Editing a nanobody against a Pseudomonas phage tail fiber assembly protein

The target is a Caudovirales tail fiber assembly protein from Pseudomonas, possibly a single domain of it.

Target sequence: MKYFARLEGGYVVERLDVDELPPFHESLRWVECEEDVQVGWYQSDASAPLVAPVISLSERGAAERQWRDIEISRVRWLCERHRDEVDLGLATTLSVEQFRELLIHVQALRDWPQSQVFPASEQRPVAPSWLAGAAQ

Starting nanobody, numbered sequentially along the chain: QVQLQESGGGLVQAGGSLRLSCAASGSVTSILLMGWYRQAPGKQRELVAHSITGEDPYYADSVKGRFTISRDNAKNTVYLQMNSLKPEDTAVYYCNAAIRVSPGRYTEYWGQGTQVTVSS

This is the structural model for those sequences.
Amino acid sequence: MKYFARLEGGYVVERLDVDELPPFHESLRWVECEEDVQVGWYQSDASAPLVAPVISLSERGAAERQWRDIEISRVRWLCERHRDEVDLGLATTLSVEQFRELLIHVQALRDWPQSQVFPASEQRPVAPSWLAGAAQ
Amino acid sequence: QVQLQESGGGLVQAGGSLRLSCAASGSVTSILLMGWYRQAPGKQRELVAHSITGEDPYYADSVKGRFTISRDNAKNTVYLQMNSLKPEDTAVYYCNAAIRVSPGRYTEYWGQGTQVTVSS
Repeated sequence: MKYFARLEGGYVVERLDVDELPPFHESLRWVECEEDVQVGWYQSDASAPLVAPVISLSERGAAERQWRDIEISRVRWLCERHRDEVDLGLATTLSVEQFRELLIHVQALRDWPQSQVFPASEQRPVAPSWLAGAAQ
Repeated sequence: QVQLQESGGGLVQAGGSLRLSCAASGSVTSILLMGWYRQAPGKQRELVAHSITGEDPYYADSVKGRFTISRDNAKNTVYLQMNSLKPEDTAVYYCNAAIRVSPGRYTEYWGQGTQVTVSS
């Protein structure tokens, strides 16, 4: 019996206890680990040991939901401005393509807590590259 | 996996009408938007119309009043009704969709294009 952990963003996201690891897809990172390693443990880099988190998985989840809610509030304002500009017949601040990209991003943010890689912050939905300049 | 299949293109005389269809098939769970782009030879691809869930339809100025976009969500299909066609509407028309591939991840898909030719 050997013990394996699947890592995403340095976090243990899955455990498997088998004699031989199945031939999973090469993009999946599986490592052999000690029996006591649990989902939510992490390593700061590939050479560091897996350690129990200082902040629980539940606390990390709450922090990621808060980040998501703040991000949605920020980008929702841009959507509302665009709609108001269209309704008033004004020249829009965002292009039609930028507005389209923004709506895709909003839906990805709404879904974030349901993602298989939640709450790994490095796996967050990626905003359109132009968004940082527009949110000012 | 998702595929977009266009149909309804062809040759039509100026002033005529065509109806384009685009059906999404495969592992389709949730479609945020569907729309139509076109590209004439030597020109940039341009957005013609799109239908976004929860939004009013968008139309390019060159087609307003002549084209109508609609969706049948039960069939995962978008339509483009093209009336009062002009020779300058001649282009390859591409279907586009943004579809949920997993929670928190949306991907855009493109059809192969359908030729619309408007003779004078």

All structures and binding effects described here are computed predictions rather than measurements.

Round 1 makes I52F in CDR2 of the starting design, and predicted affinity increases. The binder's Ile52 touches only target Leu103, whereas phenylalanine reaches both Leu103 and Ile104, neighbours on a target helix. Binder Leu33 gives up its own contact with target Ile104, and binder Glu55 loses touch with target Phe99. The likely gain is that a broad ring covers this pair of aliphatic side chains well enough to outweigh those losses. The Phe52 design becomes the incumbent.

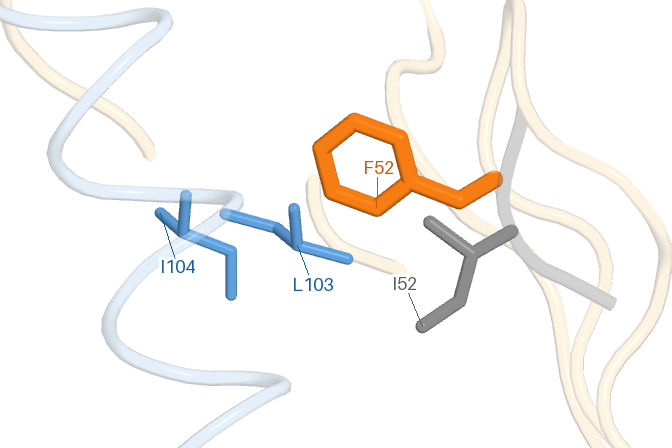
I52F beside target Leu103 and Ile104, with the old side chain in gray, the new one in orange and target residues in blue. Each close-up shows one of several predicted models, with close polar atoms joined by dashes; the description keeps to bonds found in a majority of the models.

Round 2 tries Y58W, also in CDR2, which is predicted to be damaging. The binder's Tyr58 rests against target Val96. With tryptophan the nanobody shifts, and the new ring meets target Pro23 instead. Binder His50 comes away from target Arg100, and binder Pro103 from target Ser115. The indole may be too bulky for the tyrosine's place, so that accommodating it disturbs even distant contacts. Tyr58 stays.

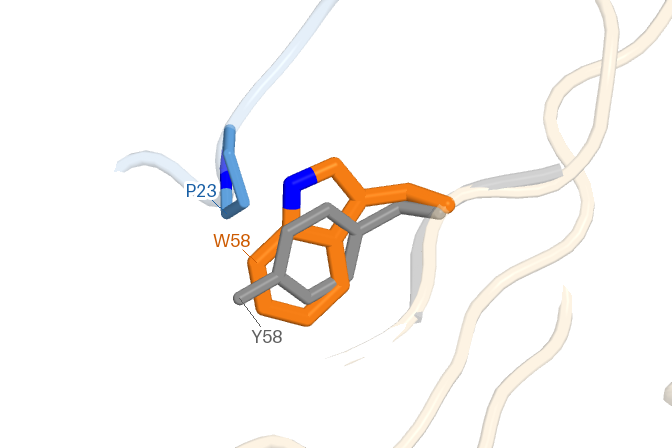
Y58W and target Pro23, with the old binder laid onto the new pose.

In round 3, G104L in CDR3 brings a large decrease in predicted affinity. In the incumbent, the backbone of Gly104 hydrogen bonds to target Asp111. The leucine variant yields no reliable binding arrangement, so its contacts cannot be interpreted. Glycine can approach a surface closely and adopt backbone angles that other residues resist, and either property could matter in this loop. The edit is dropped.

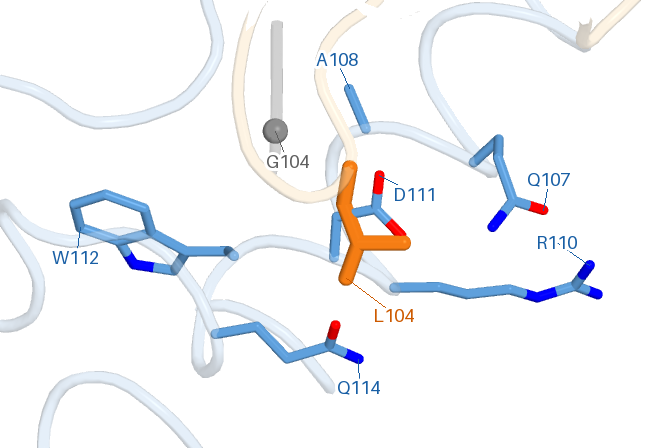
G104L laid onto the earlier design's pose, near target Gln107, Ala108, Arg110, Asp111, Trp112 and Gln114.

Round 4 shortens a CDR3 side chain with E108D, and this is predicted to be advantageous. Both glutamate and aspartate form a salt bridge with target Arg100, so the contacts alone do not explain the improvement. Aspartate has one less rotatable bond and may hold the same charge in place at a smaller cost in flexibility. The incumbent now carries I52F+E108D.

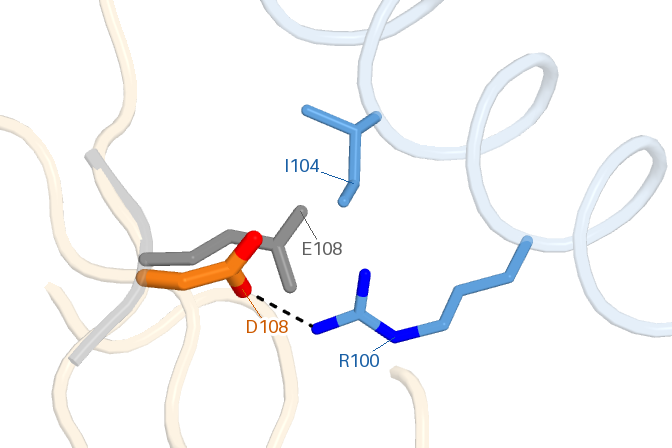
E108D with target Arg100 and Ile104.

With L33Q in CDR1, round 5 sees predicted affinity increase. The binder's Leu33 simply lies against target Arg100. Glutamine keeps that contact and adds a hydrogen bond to the same residue. Arginine has an aliphatic stem and a charged tip rich in hydrogen bond donors, and glutamine plausibly suits both, with methylenes to lie alongside it and an amide oxygen to accept a bond. The edit is kept, making the incumbent L33Q+I52F+E108D.

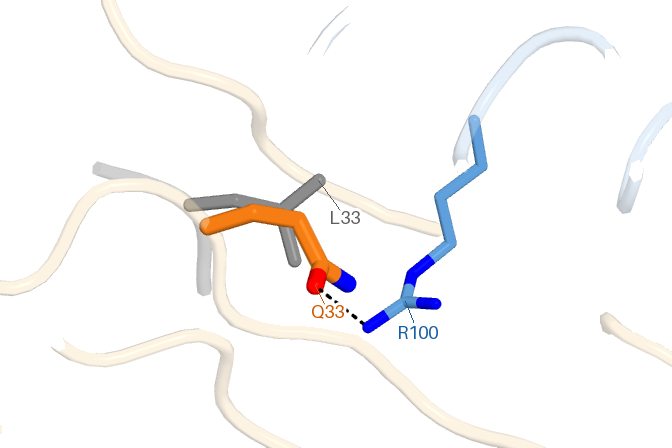
L33Q next to target Arg100.

Round 6 tests P103L in CDR3, which is predicted to be tolerated, with essentially no change. The binder's Pro103 touches target Gln114 and Ser115, where the helix gives way to a loop. Leucine keeps both and also reaches target Asp111. A hydrocarbon brushing a carboxylate probably earns little, and any benefit may be offset by losing proline's rigidity. The incumbent keeps Pro103.

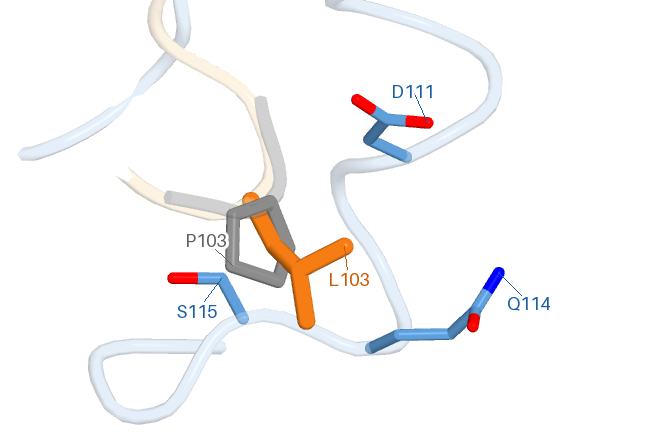
P103L with target Asp111, Gln114 and Ser115.

Round 7 introduces Q33D, and predicted affinity decreases sharply. The binder's new aspartate still lies against target Arg100 and replaces the glutamine's hydrogen bond with a salt bridge. Meanwhile, binder Phe52 trades its contact with target Ile104 for one with Arg100. That arginine already pairs with binder Asp108, so a second carboxylate may pay heavily for shedding water and gain little in return. The shorter side chain may also fit the space poorly. Gln33 is retained.

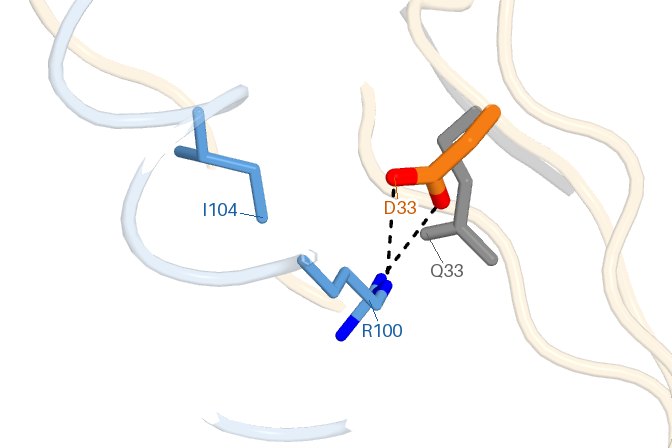
Q33D with target Arg100 and Ile104.

The CDR1 edit in round 8, L32F, is predicted to be damaging. The binder's Leu32 sits against target Ile104 and Gln107, and phenylalanine extends this to target Leu103. Binder Phe52, however, again leaves target Ile104 for Arg100. It appears that the two rings compete for one small hydrophobic patch, so the newcomer's extra reach comes at its neighbour's expense. Leu32 remains.

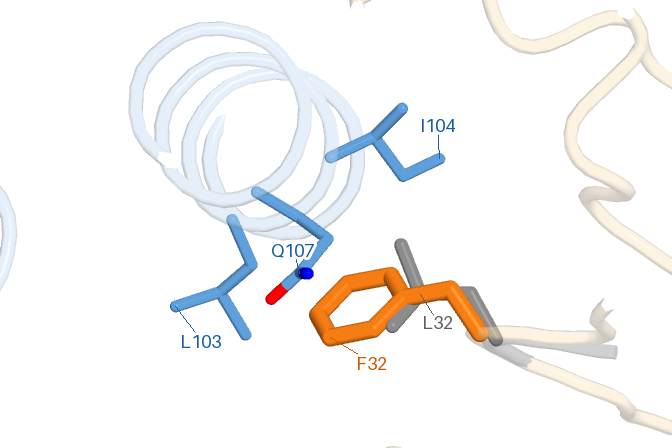
L32F with target Leu103, Ile104 and Gln107.

Round 9 makes Q33N, and the decrease in predicted affinity is large. Asparagine still hydrogen bonds to target Arg100 but no longer nestles against it. Since the neutral amide and the charged aspartate both fare badly, charge alone cannot account for the results at binder position 33. Length is the likelier common factor: a polar group seems to pay off here only when carried as far out as glutamine carries it. The incumbent is unchanged.

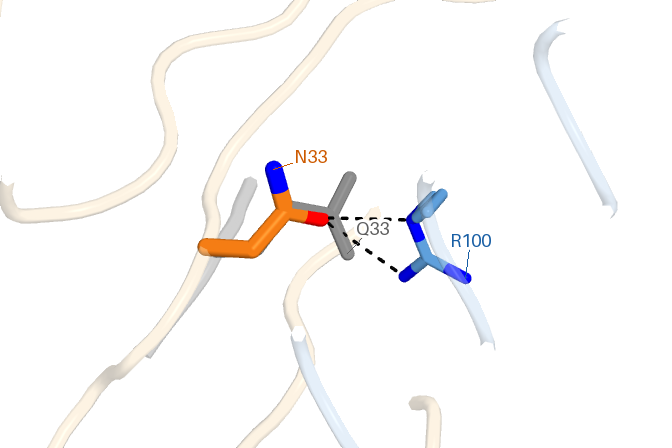
Q33N next to target Arg100.

G104Y, in round 10, is predicted to be severely damaging. The tyrosine finds target Trp112 and Val117, but the backbone hydrogen bond that binder Gly104 makes to target Asp111 is gone. Binder Pro103 also loses target Gln114, and binder Tyr106 no longer lies closely against Asp111. Together with the leucine result, this suggests that a bulky side chain here unseats the CDR3 loop, whatever new surface it reaches. Glycine stays.

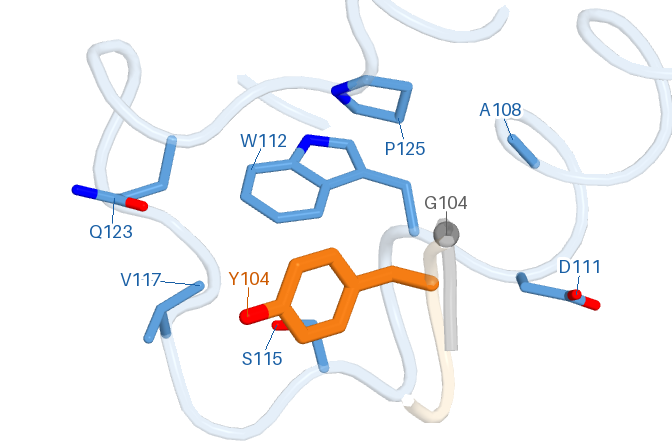
G104Y among target Ala108, Asp111, Trp112, Ser115, Val117, Gln123 and Pro125.

Round 11 applies D108E, restoring the starting residue now that Gln33 is present, and predicted affinity decreases. The salt bridge to target Arg100 persists, but the binder's other contacts with that arginine rearrange. Framework Tyr37 gains a hydrogen bond to it, while Asn96 loses its own and Gln33 no longer lies snugly alongside. The longer acid may hold the arginine in a position less suited to its other partners. Aspartate, favored with either leucine or glutamine at binder position 33, is kept.

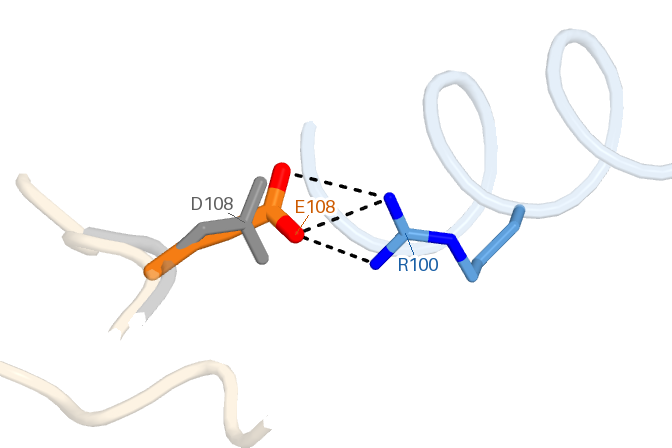
D108E next to target Arg100.

Round 12 brings Y106S in CDR3, and predicted affinity decreases steeply. The binder's Tyr106 lies along the target helix over Ile104, Gln107, Ala108 and Asp111, and hydrogen bonds to Asp111. Serine only grazes Ile104. The binder's own Arg100 settles more closely against target Asp111, evidently without making up the difference. Serine keeps a hydroxyl but lacks the ring that covers the helix and delivers that group to the carboxylate, so both functions are lost together. Tyr106 is retained.

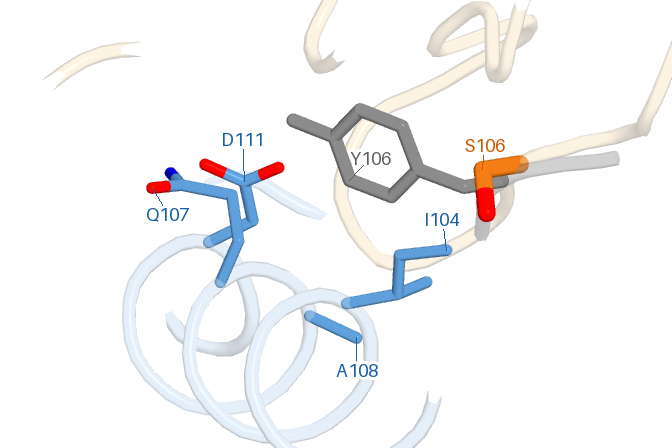
Y106S with target Ile104, Gln107, Ala108 and Asp111.

In round 13, L32Y is predicted to be strongly damaging. Tyrosine keeps the leucine's contacts with target Ile104 and Gln107, extends to Ala108 and hydrogen bonds to Asp111, but the whole nanobody shifts. Binder Gln33 now touches target Ile104, binder Phe52 touches target Arg100, and the backbone of binder Thr53 hydrogen bonds to target Gln107. In exchange, binder Pro103 leaves target Gln114 and Ser115, and binder Gly104 loses its backbone bond to Asp111. The tyrosine seems to intrude on surface that CDR3 already serves. As with phenylalanine, a larger residue reaches further while disturbing its neighbours, and Leu32 stays.

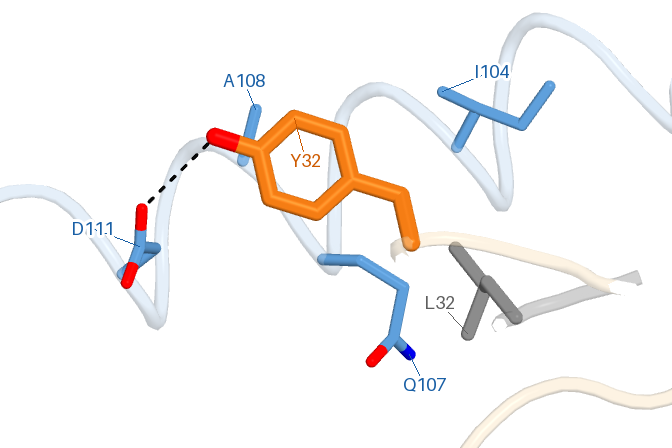
L32Y with target Ile104, Gln107, Ala108 and Asp111.

Predicted affinity decreases with P103S in round 14. Serine keeps the proline's contacts with target Gln114 and Ser115, and the visible losses lie further along the loop. Binder Gly104 loses its backbone hydrogen bond to target Asp111, and binder Tyr106 sits less closely against the same residue. Because leucine is tolerated, proline's ring is not uniquely required. More likely, some nonpolar bulk helps seat the loop, and a small polar residue leaves it slack. The edit is not carried forward.

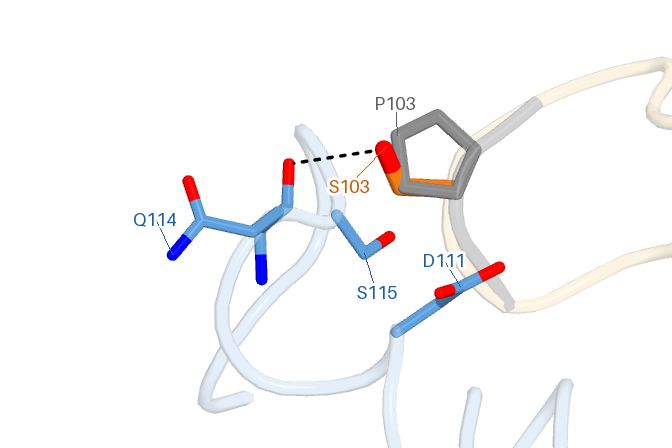
P103S with target Asp111, Gln114 and Ser115.

Round 15 tries Y58I, an edit predicted to be damaging. Isoleucine maintains the contact with target Val96 and adds target Phe99, so the contacts offer no clear reason for the decline. With tryptophan also disfavored, the site may suit the particular size and flat shape of tyrosine more than hydrophobicity in general. The binder keeps Tyr58.

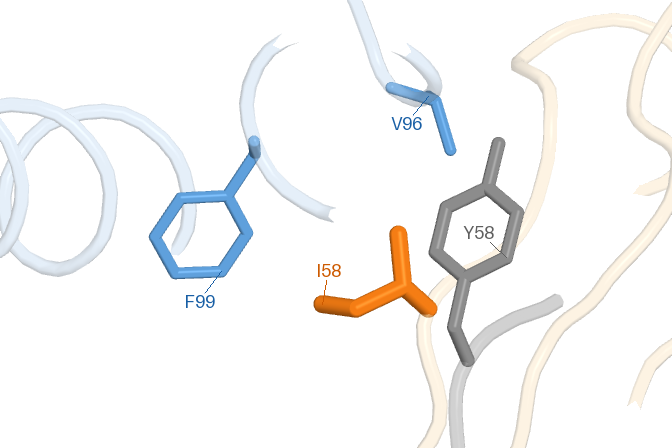
Y58I with target Val96 and Phe99.

Round 16 makes F52V, and predicted affinity decreases. Valine touches target Leu103 but falls short of Ile104, much as the original isoleucine does. Both branched aliphatic residues therefore trail phenylalanine, supporting the inference that binder position 52 benefits from spanning the two target side chains. Phe52 is retained.

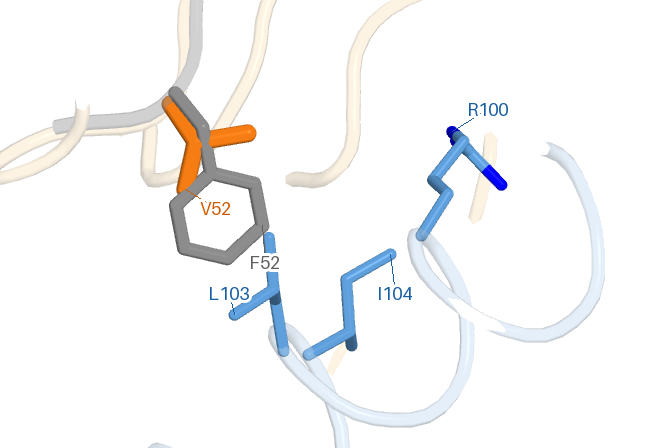
F52V with target Arg100, Leu103 and Ile104.

The best design overall is the incumbent from round 5, L33Q+I52F+E108D. Its predicted affinity is far higher than that of the starting nanobody, although confidence in the modelled interface is only moderate.

Final sequence: QVQLQESGGGLVQAGGSLRLSCAASGSVTSILQMGWYRQAPGKQRELVAHSFTGEDPYYADSVKGRFTISRDNAKNTVYLQMNSLKPEDTAVYYCNAAIRVSPGRYTDYWGQGTQVTVSS

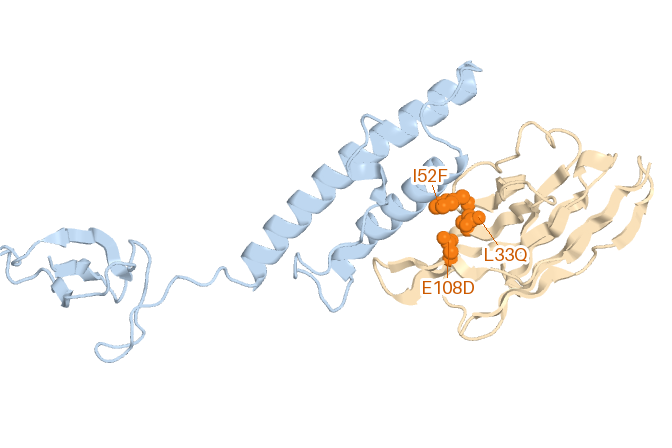
The whole final complex, with the target in pale blue, the binder in pale orange and the side chains that differ from the start as orange spheres.

The predictions favor a binder that follows the target's helical face from Val96 to Gln114. Around target Arg100 they favor well-placed polar partners: a long neutral amide at binder position 33 and a short acid at 108, accompanied by binder His50 and Asn96. Over target Leu103 and Ile104 they favor phenylalanine at binder position 52, with a modest leucine at 32 covering Ile104 and Gln107. Near target Asp111 they favor glycine at binder position 104, tyrosine at 106, and a nonpolar proline or leucine at 103. Tyrosine at binder position 58 is preferred against target Val96. The model also pairs binder Glu55 with target Arg83, binder Tyr37 with target Glu97 and binder Arg100 with target Asp111, though no edit tests these directly.

The predictions argue against short polar residues at binder position 33, aromatic rings at 32, smaller aliphatics at 52, tryptophan or isoleucine at 58, bulk at 104, serine at 103 or 106, and the longer acid at 108. Above all, they disfavor a new contact that comes at the cost of CDR3's seating on target Asp111 or the close fit around target Arg100.